The site on the sporulation protein YqfC from Candidatus Faecivivens poses a mixed chemical problem. Its strands and loops place greasy side chains beside acidic ones and leave backbone groups open to hydrogen bonding, so a binder has to cover the nonpolar patches without stranding the polar groups between them. The binder here is a 125-residue nanobody, numbered sequentially along its chain rather than by an antibody scheme. All structures are predictions, and every outcome is calculated from them, not measured.

Target sequence: MAKKSNGFWDELKISMTAPFQVWENGVIYTERCSAVLDIGEGYLRFKLGKIPCTIWGSGLEILSYQDNRLLARGEVERIDFG

Starting nanobody: QVQLVETGGGLVQAGGSLRLSCAASGRMSDLNLIAWFRQAPGTEREFVALIILTDITRYADSVKGRFVISRDNDKNMAYLQMNSLKSEDTAIYYCGASSTVRSRGLGRESAYDYWGQGTQVTVSS

Backbone model:
């Protein structure tokens, strides 16, 4: 059974289709934001499910947060998980 | 359109406590940033405390440990519990709010789109 091959591609597919989006126009969107942890100089910290996530950048701004939906914008420079 | 109204100010002796209230006319849950500022005569409006979303709070160093900001979205209210009051806390206190939250400048008036009329707090020695 090619479960190993399917698991590899499933892992890539899951990673490539994760519900966290960053658009070239600076929009940041996810429907899996379980908590917003902080926003400060050059960063926005939140939880994607159970995983802490930090967006580093400039001009970051939370536009809305409701029902696990985080909408933000800014010039994203780096994204850290964990 | 959101209107904010502060209540709870008054005259209090040093060491005493007051609780300020900020009532919103619209849905408080749409206000992701709420803050209290104060202004003494002859000074600029200065930051006191803020709450981002439901539970991320920040305080000016001068009030840390004495003041507590909170909000109750079901009642469309935000609060400032002021304890261990000092004469230097005498000021007009203003409630400010914004639907969005910038990552910088939250201690500045320009970060807030809506303001109340203010409520006077006077601390006597």
């Amino acid at each position: 059974m090619a479960k190993k091959s399917n698991g590899f591609w499933d892992e890539l597919k899951i990673s490539m289709t994760a519900p966290f989006q960053v658009w070239e126009n600076g929009v940041i969107y996810t429907e899996r934001c379980s908590a917003v942890l902080d926003i400060g100089e050059g960063y926005l910290r939140f939880k994607l499910g159970k995983i802490p996530c930090t967006i580093w950048g400039s001009g970051l701004e939370i536009l809305s947060y409701q029902d696990n939906r985080l909408l933000a914008r800014g010039e994203v420079e780096r994204i850290d998980f964990g | 359109q959101v209107q904010l109204v502060e209540t709870g100010g008054g005259l209090v002796q040093a060491g005493g406590s007051l609780r300020l209230s900020c009532a919103a006319s619209g849905r408080m849950s749409d206000l992701n940033l709420i803050a209290w500022f104060r202004q003494a005569p002859g000074t600029e409006r200065e930051f006191v405390a803020l709450i981002i979303l439901t539970d991320i709070t920040r305080y000016a160093d001068s009030v840390k440990g004495r003041f507590v900001i909170s909000r109750d979205n079901d009642k469309n209210m935000a609060y400032l519990q002021m304890n261990s009051l000092k004469s230097e806390d005498t000021a007009i206190y203003y409630c400010g709010a914004s639907s969005t939250v910038r990552s910088r400048g939250l201690g500045r008036e320009s970060a807030y789109d809506y303001w109340g009329q203010g409520t006077q707090v006077t601390v006597s020695s």

In the starting model, the nanobody's CDR2 lays I52, L53 and I56 over a patch formed by target V36, L37, I39 and Y65, while its R58 pairs with target D38. CDR3 residues 100 to 104 run along target residues 60 to 63 and reach the loop carrying E41. Each variant is built on the reference, the best design so far, and compared with it. Edits always refer to the nanobody.

## Variant 1: E109P

E109P leaves the ranking essentially unchanged. This CDR3 position makes no steady contact with the target as either glutamate or proline. Removing a charge and restricting the backbone here appears to be tolerated, but the starting design remains the reference.

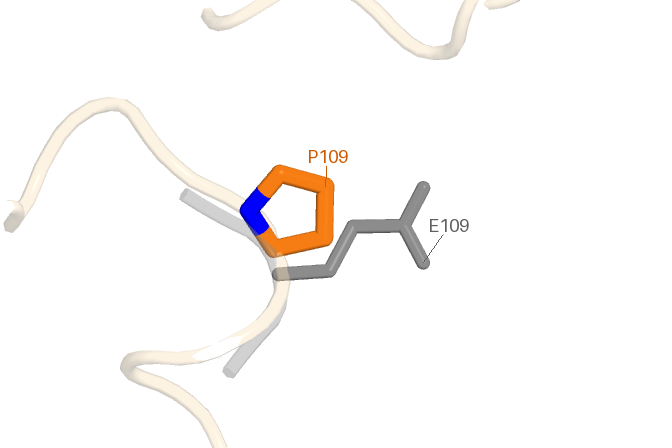
The E109P edit, with no target residue near enough to draw; close-ups show the old side chain in gray, the new one in orange and target residues in blue. Dashes in these pictures mark polar contacts in a single prediction; the text goes by what most predictions agree on, which may be fewer bonds.

## Variant 2: R58F

R58F is strongly disfavored by the calculation. In the reference, this CDR2 arginine forms a salt bridge with target D38 and a hydrogen bond to the backbone of target I39. Phenylalanine can supply neither, and the variant cannot be placed on the target with confidence. The likely inference is that these polar contacts help anchor the complex.

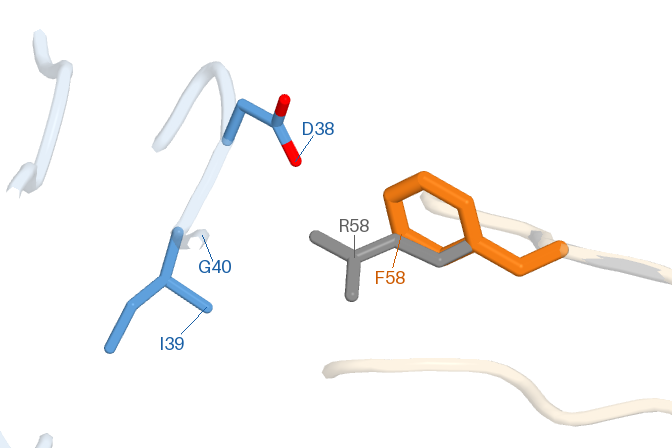
R58F, laid onto the reference pose, with target D38, I39 and G40.

## Variant 3: N32K + S103P

N32K + S103P ranks far worse, and no reliable pose emerges. N32 in CDR1 only grazes target L63, S64 and Y65 in the reference. S103 in CDR3 is much more involved: it rests against target I39 and L60, makes backbone-to-backbone hydrogen bonds with E41 and L60, and forms another hydrogen bond to the L60 backbone. Proline lacks both the amide hydrogen and the hydroxyl, so it is the more obvious suspect, though the two edits are not separated.

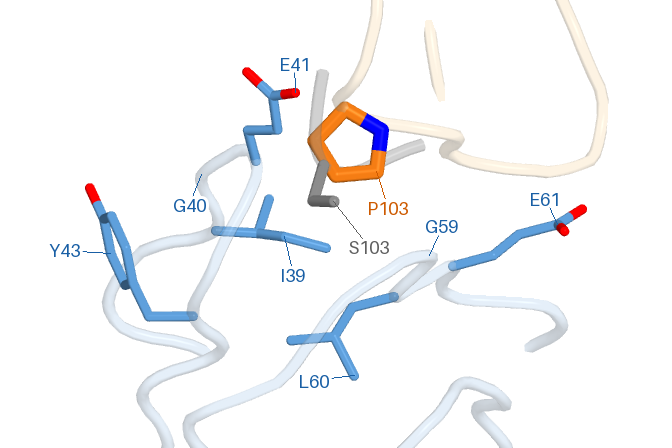
S103P, with target I39, G40, E41, Y43, G59, L60 and E61.

## Variant 4: R58Y

With R58Y, the design ranks far worse. The tyrosine does hydrogen-bond to target D38, but the salt bridge and the bond to the I39 backbone are gone. CDR3 contacts shift too, as nanobody T100 loses its hold on target E61 and V101 comes against target I39. A neutral hydrogen bond seems a poor substitute for a positive group that serves both the acid and the backbone.

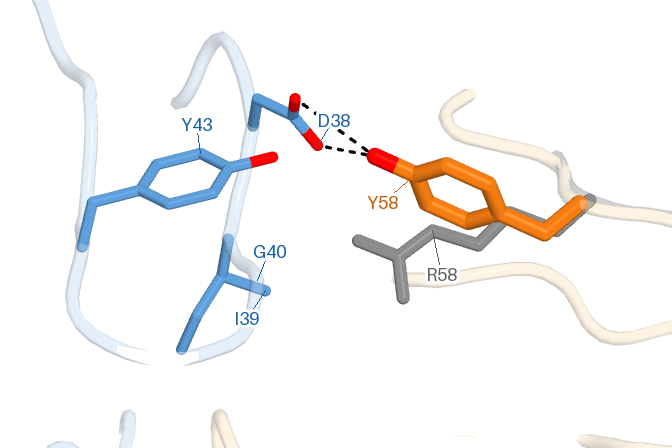
R58Y, with target D38, I39, G40 and Y43.

## Variant 5: R58T + R102N

The calculation heavily disfavors R58T + R102N. Threonine is uncharged and probably too short to reproduce either polar contact of R58. Asparagine replaces a CDR3 arginine that lay against target E61, so two positive charges disappear from opposite an acidic surface. The model finds no dependable binding position. This fits the earlier losses at position 58, but leaves the cost of R102N itself unknown.

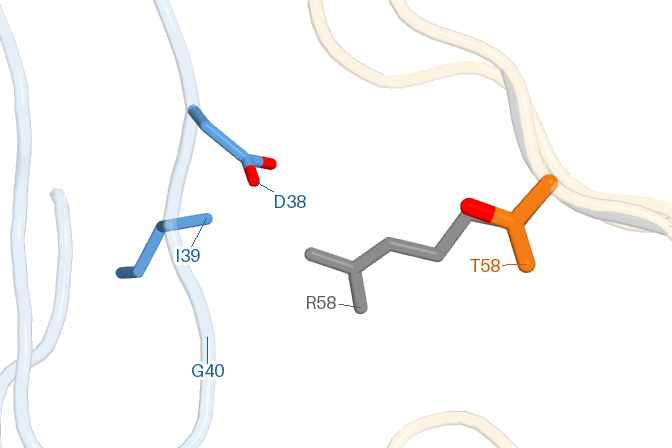
R58T, superimposed on the reference pose, with target D38, I39 and G40.

## Variant 6: R58Y + S103W

R58Y + S103W also ranks far below the reference, with no trustworthy pose. R58Y again removes the salt bridge to target D38, while tryptophan brings a large ring to the spot where serine nestles between target I39 and L60. Crowding is plausible, since R58Y alone still gave a defined complex. However, that edit already carried a large penalty, so this variant says little about tryptophan on its own.

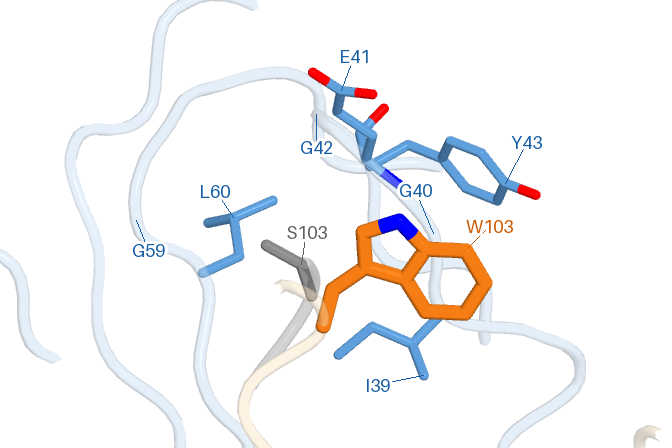
S103W, with target I39, G40, E41, G42, Y43, G59 and L60.

## Variant 7: V101E

V101E is sharply disfavored by the calculation. The CDR3 valine leans on target I62 and shares a backbone hydrogen bond with it; with glutamate, the placement of the nanobody becomes uncertain. Glutamate could in principle make the same backbone bond, which points to the side chain. It probably suffers from putting a negative charge against a nonpolar residue, on a surface that is already acidic.

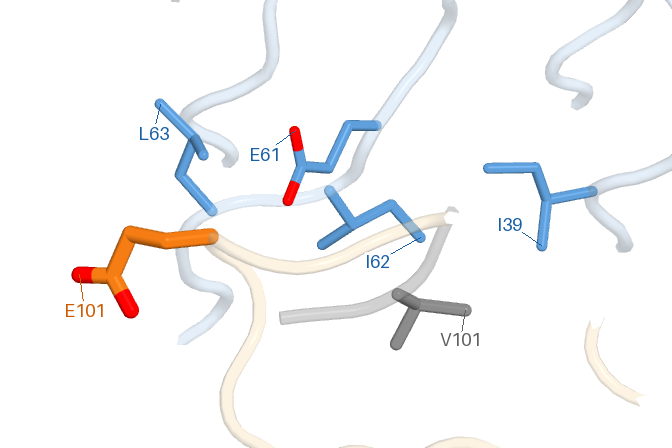
V101E, laid onto the reference pose, with target I39, E61, I62 and L63.

## Variant 8: R58K + R102K

R58K + R102K ranks better and becomes the reference. K58 keeps both the salt bridge to target D38 and the hydrogen bond to the I39 backbone, and K102 lies against target E61 as the arginine did. Unlike the other replacements at position 58, lysine preserves a positive charge on a long, flexible side chain. That would explain why it is accepted, but the unchanged contacts do not explain the gain, and neither edit can take the credit alone.

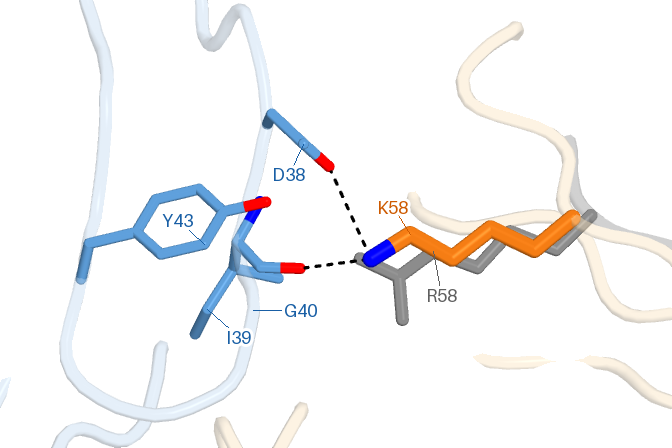
R58K, with target D38, I39, G40 and Y43.

## Variant 9: T100I

The calculation is about indifferent to T100I. Isoleucine gives up the threonine's hydrogen bond to target E61 while staying in contact with E61 and L63. Both side chains branch at the beta carbon, and either the hydrogen bond is worth little or the added nonpolar surface offsets its loss. The reference keeps T100.

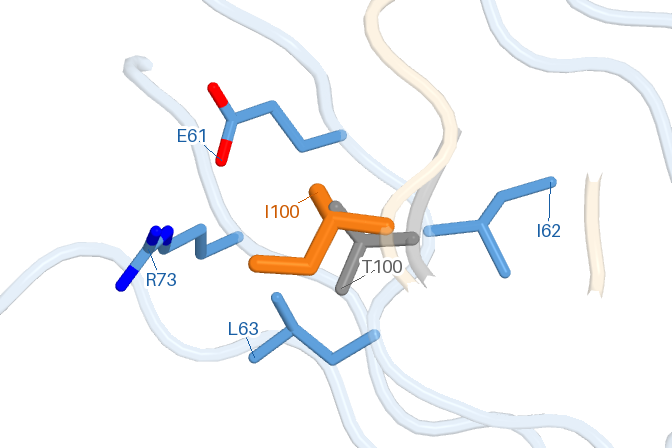
T100I, with target E61, I62, L63 and R73.

## Variant 10: N32L + S99H

N32L + S99H is favored by the calculation, and both edits are carried forward. Where asparagine only brushed the target, L32 settles against target I62 and S64, extending the nonpolar cover that nanobody V101 gives I62. H99 in CDR3 makes just the faint contact with target L63 that serine made. The contacts suggest leucine as the source of the gain, but the histidine may contribute, for instance by shaping its loop.

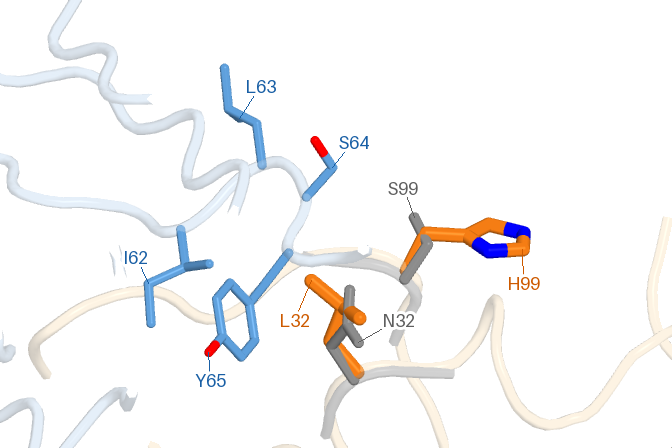
N32L + S99H, with target I62, L63, S64 and Y65.

## Variant 11: T100I + K102R

T100I + K102R ranks about level with the reference, which stays as it is. I100 retains contact with target L63 but no longer engages E61, while R102 lies against E61 as lysine did. Elsewhere, nanobody V101 and S103 gain contact with target I39 and G40, respectively, and L32 slips off target S64. These small changes appear to balance. Since T100I was also neutral alone, position 102 seems to take either basic residue.

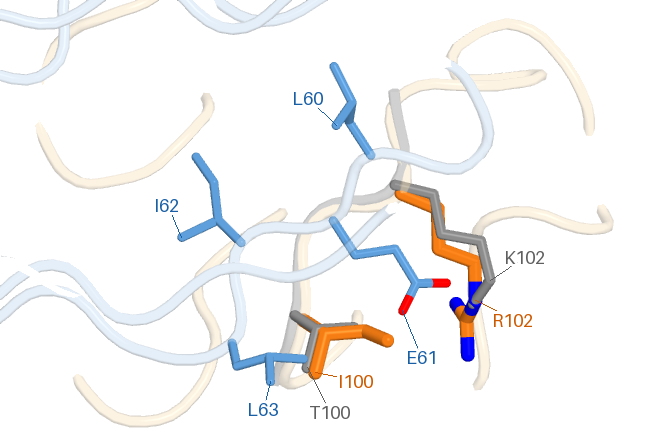
T100I + K102R, with target L60, E61, I62 and L63.

## Variant 12: G107Y

G107Y ranks better and joins the reference. Neither glycine nor tyrosine makes steady contact with the target from this CDR3 position, so the contacts do not account for the result. Replacing a flexible glycine might help hold the loop in its binding shape, but that is conjecture.

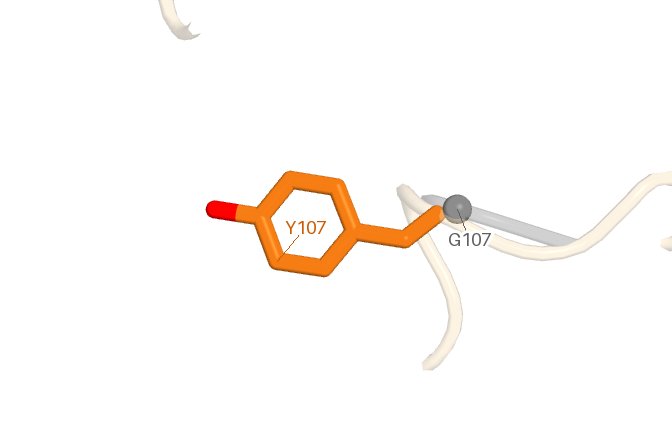
G107Y, with no target residue close enough to be drawn.

## Variant 13: L32V + S103R

For L32V + S103R, the ranking is far worse and the pose is unresolved. Valine shortens the side chain that reached target I62 and S64. Arginine replaces a serine that fits against target I39, G40 and L60 amid several hydrogen bonds to the target backbone. Proline, tryptophan and arginine at position 103 all accompany a lost pose, which suggests a tight site suited to a small polar residue. Each comes with a second edit, however, so none is tested in isolation.

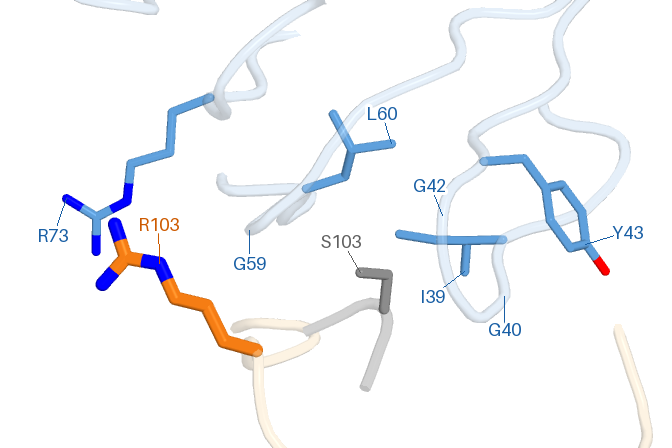
S103R, overlaid on the reference pose, with target I39, G40, G42, Y43, G59, L60 and R73.

## Variant 14: L32R + K58R

L32R + K58R is disfavored by the calculation. R58 makes the same two polar contacts with target D38 and I39 as lysine. R32 stays against target S64 and adds a hydrogen bond to the L63 backbone, but gives up the contact with I62. Uncovering that nonpolar side chain may cost more than the new bond returns. The edit at position 58 also undoes part of an earlier gain, so either change could be responsible.

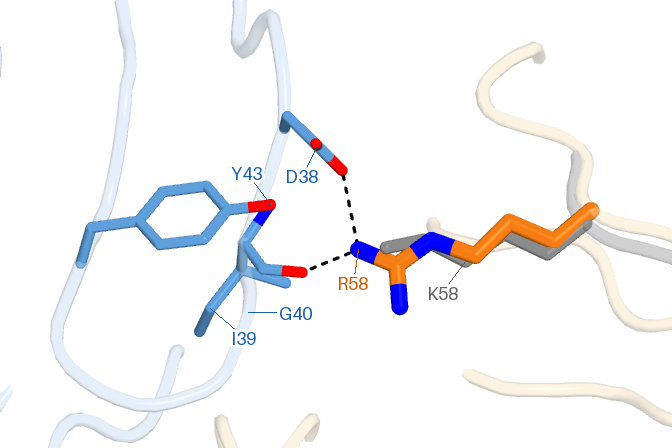
K58R, with target D38, I39, G40 and Y43.

## Variant 15: I56Y + H99R

I56Y + H99R ranks much worse. In CDR2, isoleucine covered target V36 and L37; tyrosine leaves V36, lies along L37 and D38, and hydrogen-bonds to D38. Nanobody I52 also loses target I39, which V101 now touches. R99 skims target L63 just as histidine did. The disturbed nonpolar patch is the likelier cause, though the arginine cannot be cleared. Once again, a new hydrogen bond is no guarantee of a better design.

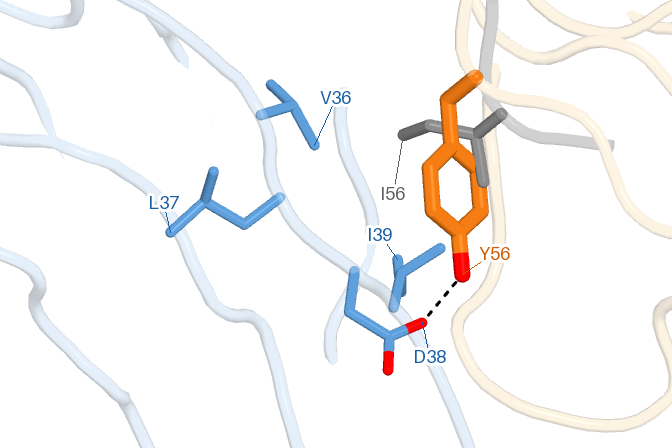
I56Y, with target V36, L37, D38 and I39.

## Variant 16: L32D + V101P

The calculation strongly disfavors L32D + V101P. D32 has no steady contact with the target, so the leucine's fit against I62 and S64 is lost and a negative charge is added near an acidic site. P101 still touches target I62 and keeps the backbone hydrogen bond, presumably through its carbonyl, since proline has no amide hydrogen. The visible loss is at position 32, although proline may also strain CDR3.

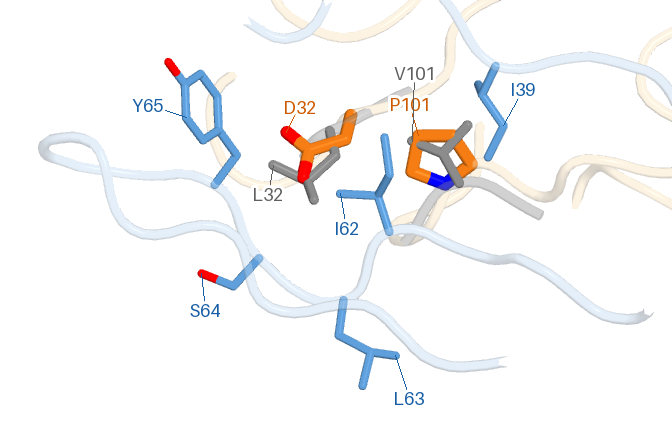
V101P + L32D, with target I39, I62, L63, S64 and Y65.

## What this target asks of a binder

The best design overall is the reference reached in variant 12, carrying N32L + R58K + S99H + R102K + G107Y. It ranks far better than the start, and its interface is predicted with confidence.

Final nanobody: QVQLVETGGGLVQAGGSLRLSCAASGRMSDLLLIAWFRQAPGTEREFVALIILTDITKYADSVKGRFVISRDNDKNMAYLQMNSLKSEDTAIYYCGASHTVKSRGLYRESAYDYWGQGTQVTVSS

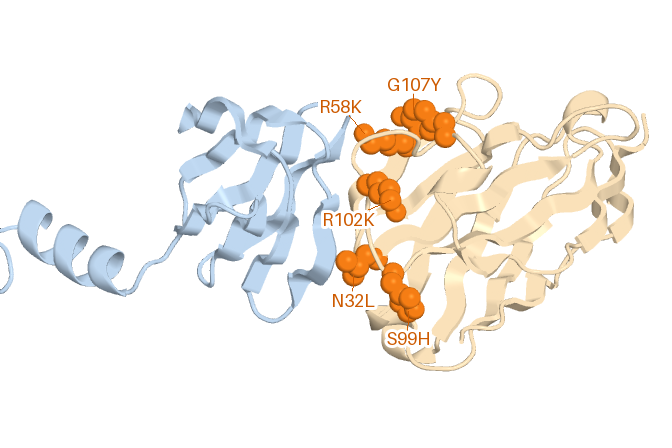
The whole final complex, with the target in pale blue, the nanobody in pale orange and the side chains that differ from the start as orange spheres.

The predictions favor a long, positively charged side chain at nanobody position 58, able to reach both target D38 and the I39 backbone. The best design uses lysine, and every variant with a neutral residue there ranks far worse. Beside it, nanobody I52, L53 and I56 provide aliphatic cover for target V36, L37, I39 and Y65, although only position 56 was varied, and only with a second edit.

In CDR3, the predictions favor keeping the backbone pairing of nanobody V101 with target I62, and of S103 with target E41 and L60. That appears to call for a nonpolar side chain at 101 and a small polar one at 103. Nanobody L32 adds cover for target I62, and K102 and R104 face target E61 and E41, with R104 forming a salt bridge in the final model. There is latitude for threonine or isoleucine at 100, lysine or arginine at 102, and proline at 109. Tyrosine is favored over glycine at 107 for reasons the contacts do not reveal.

The calculation argues against removing the charge at 58 or placing an acid at 101. With less certainty, because the edits came in pairs, it also argues against charged residues at 32, bulk or proline at 103, and trading nonpolar contact at 56 for a hydrogen bond.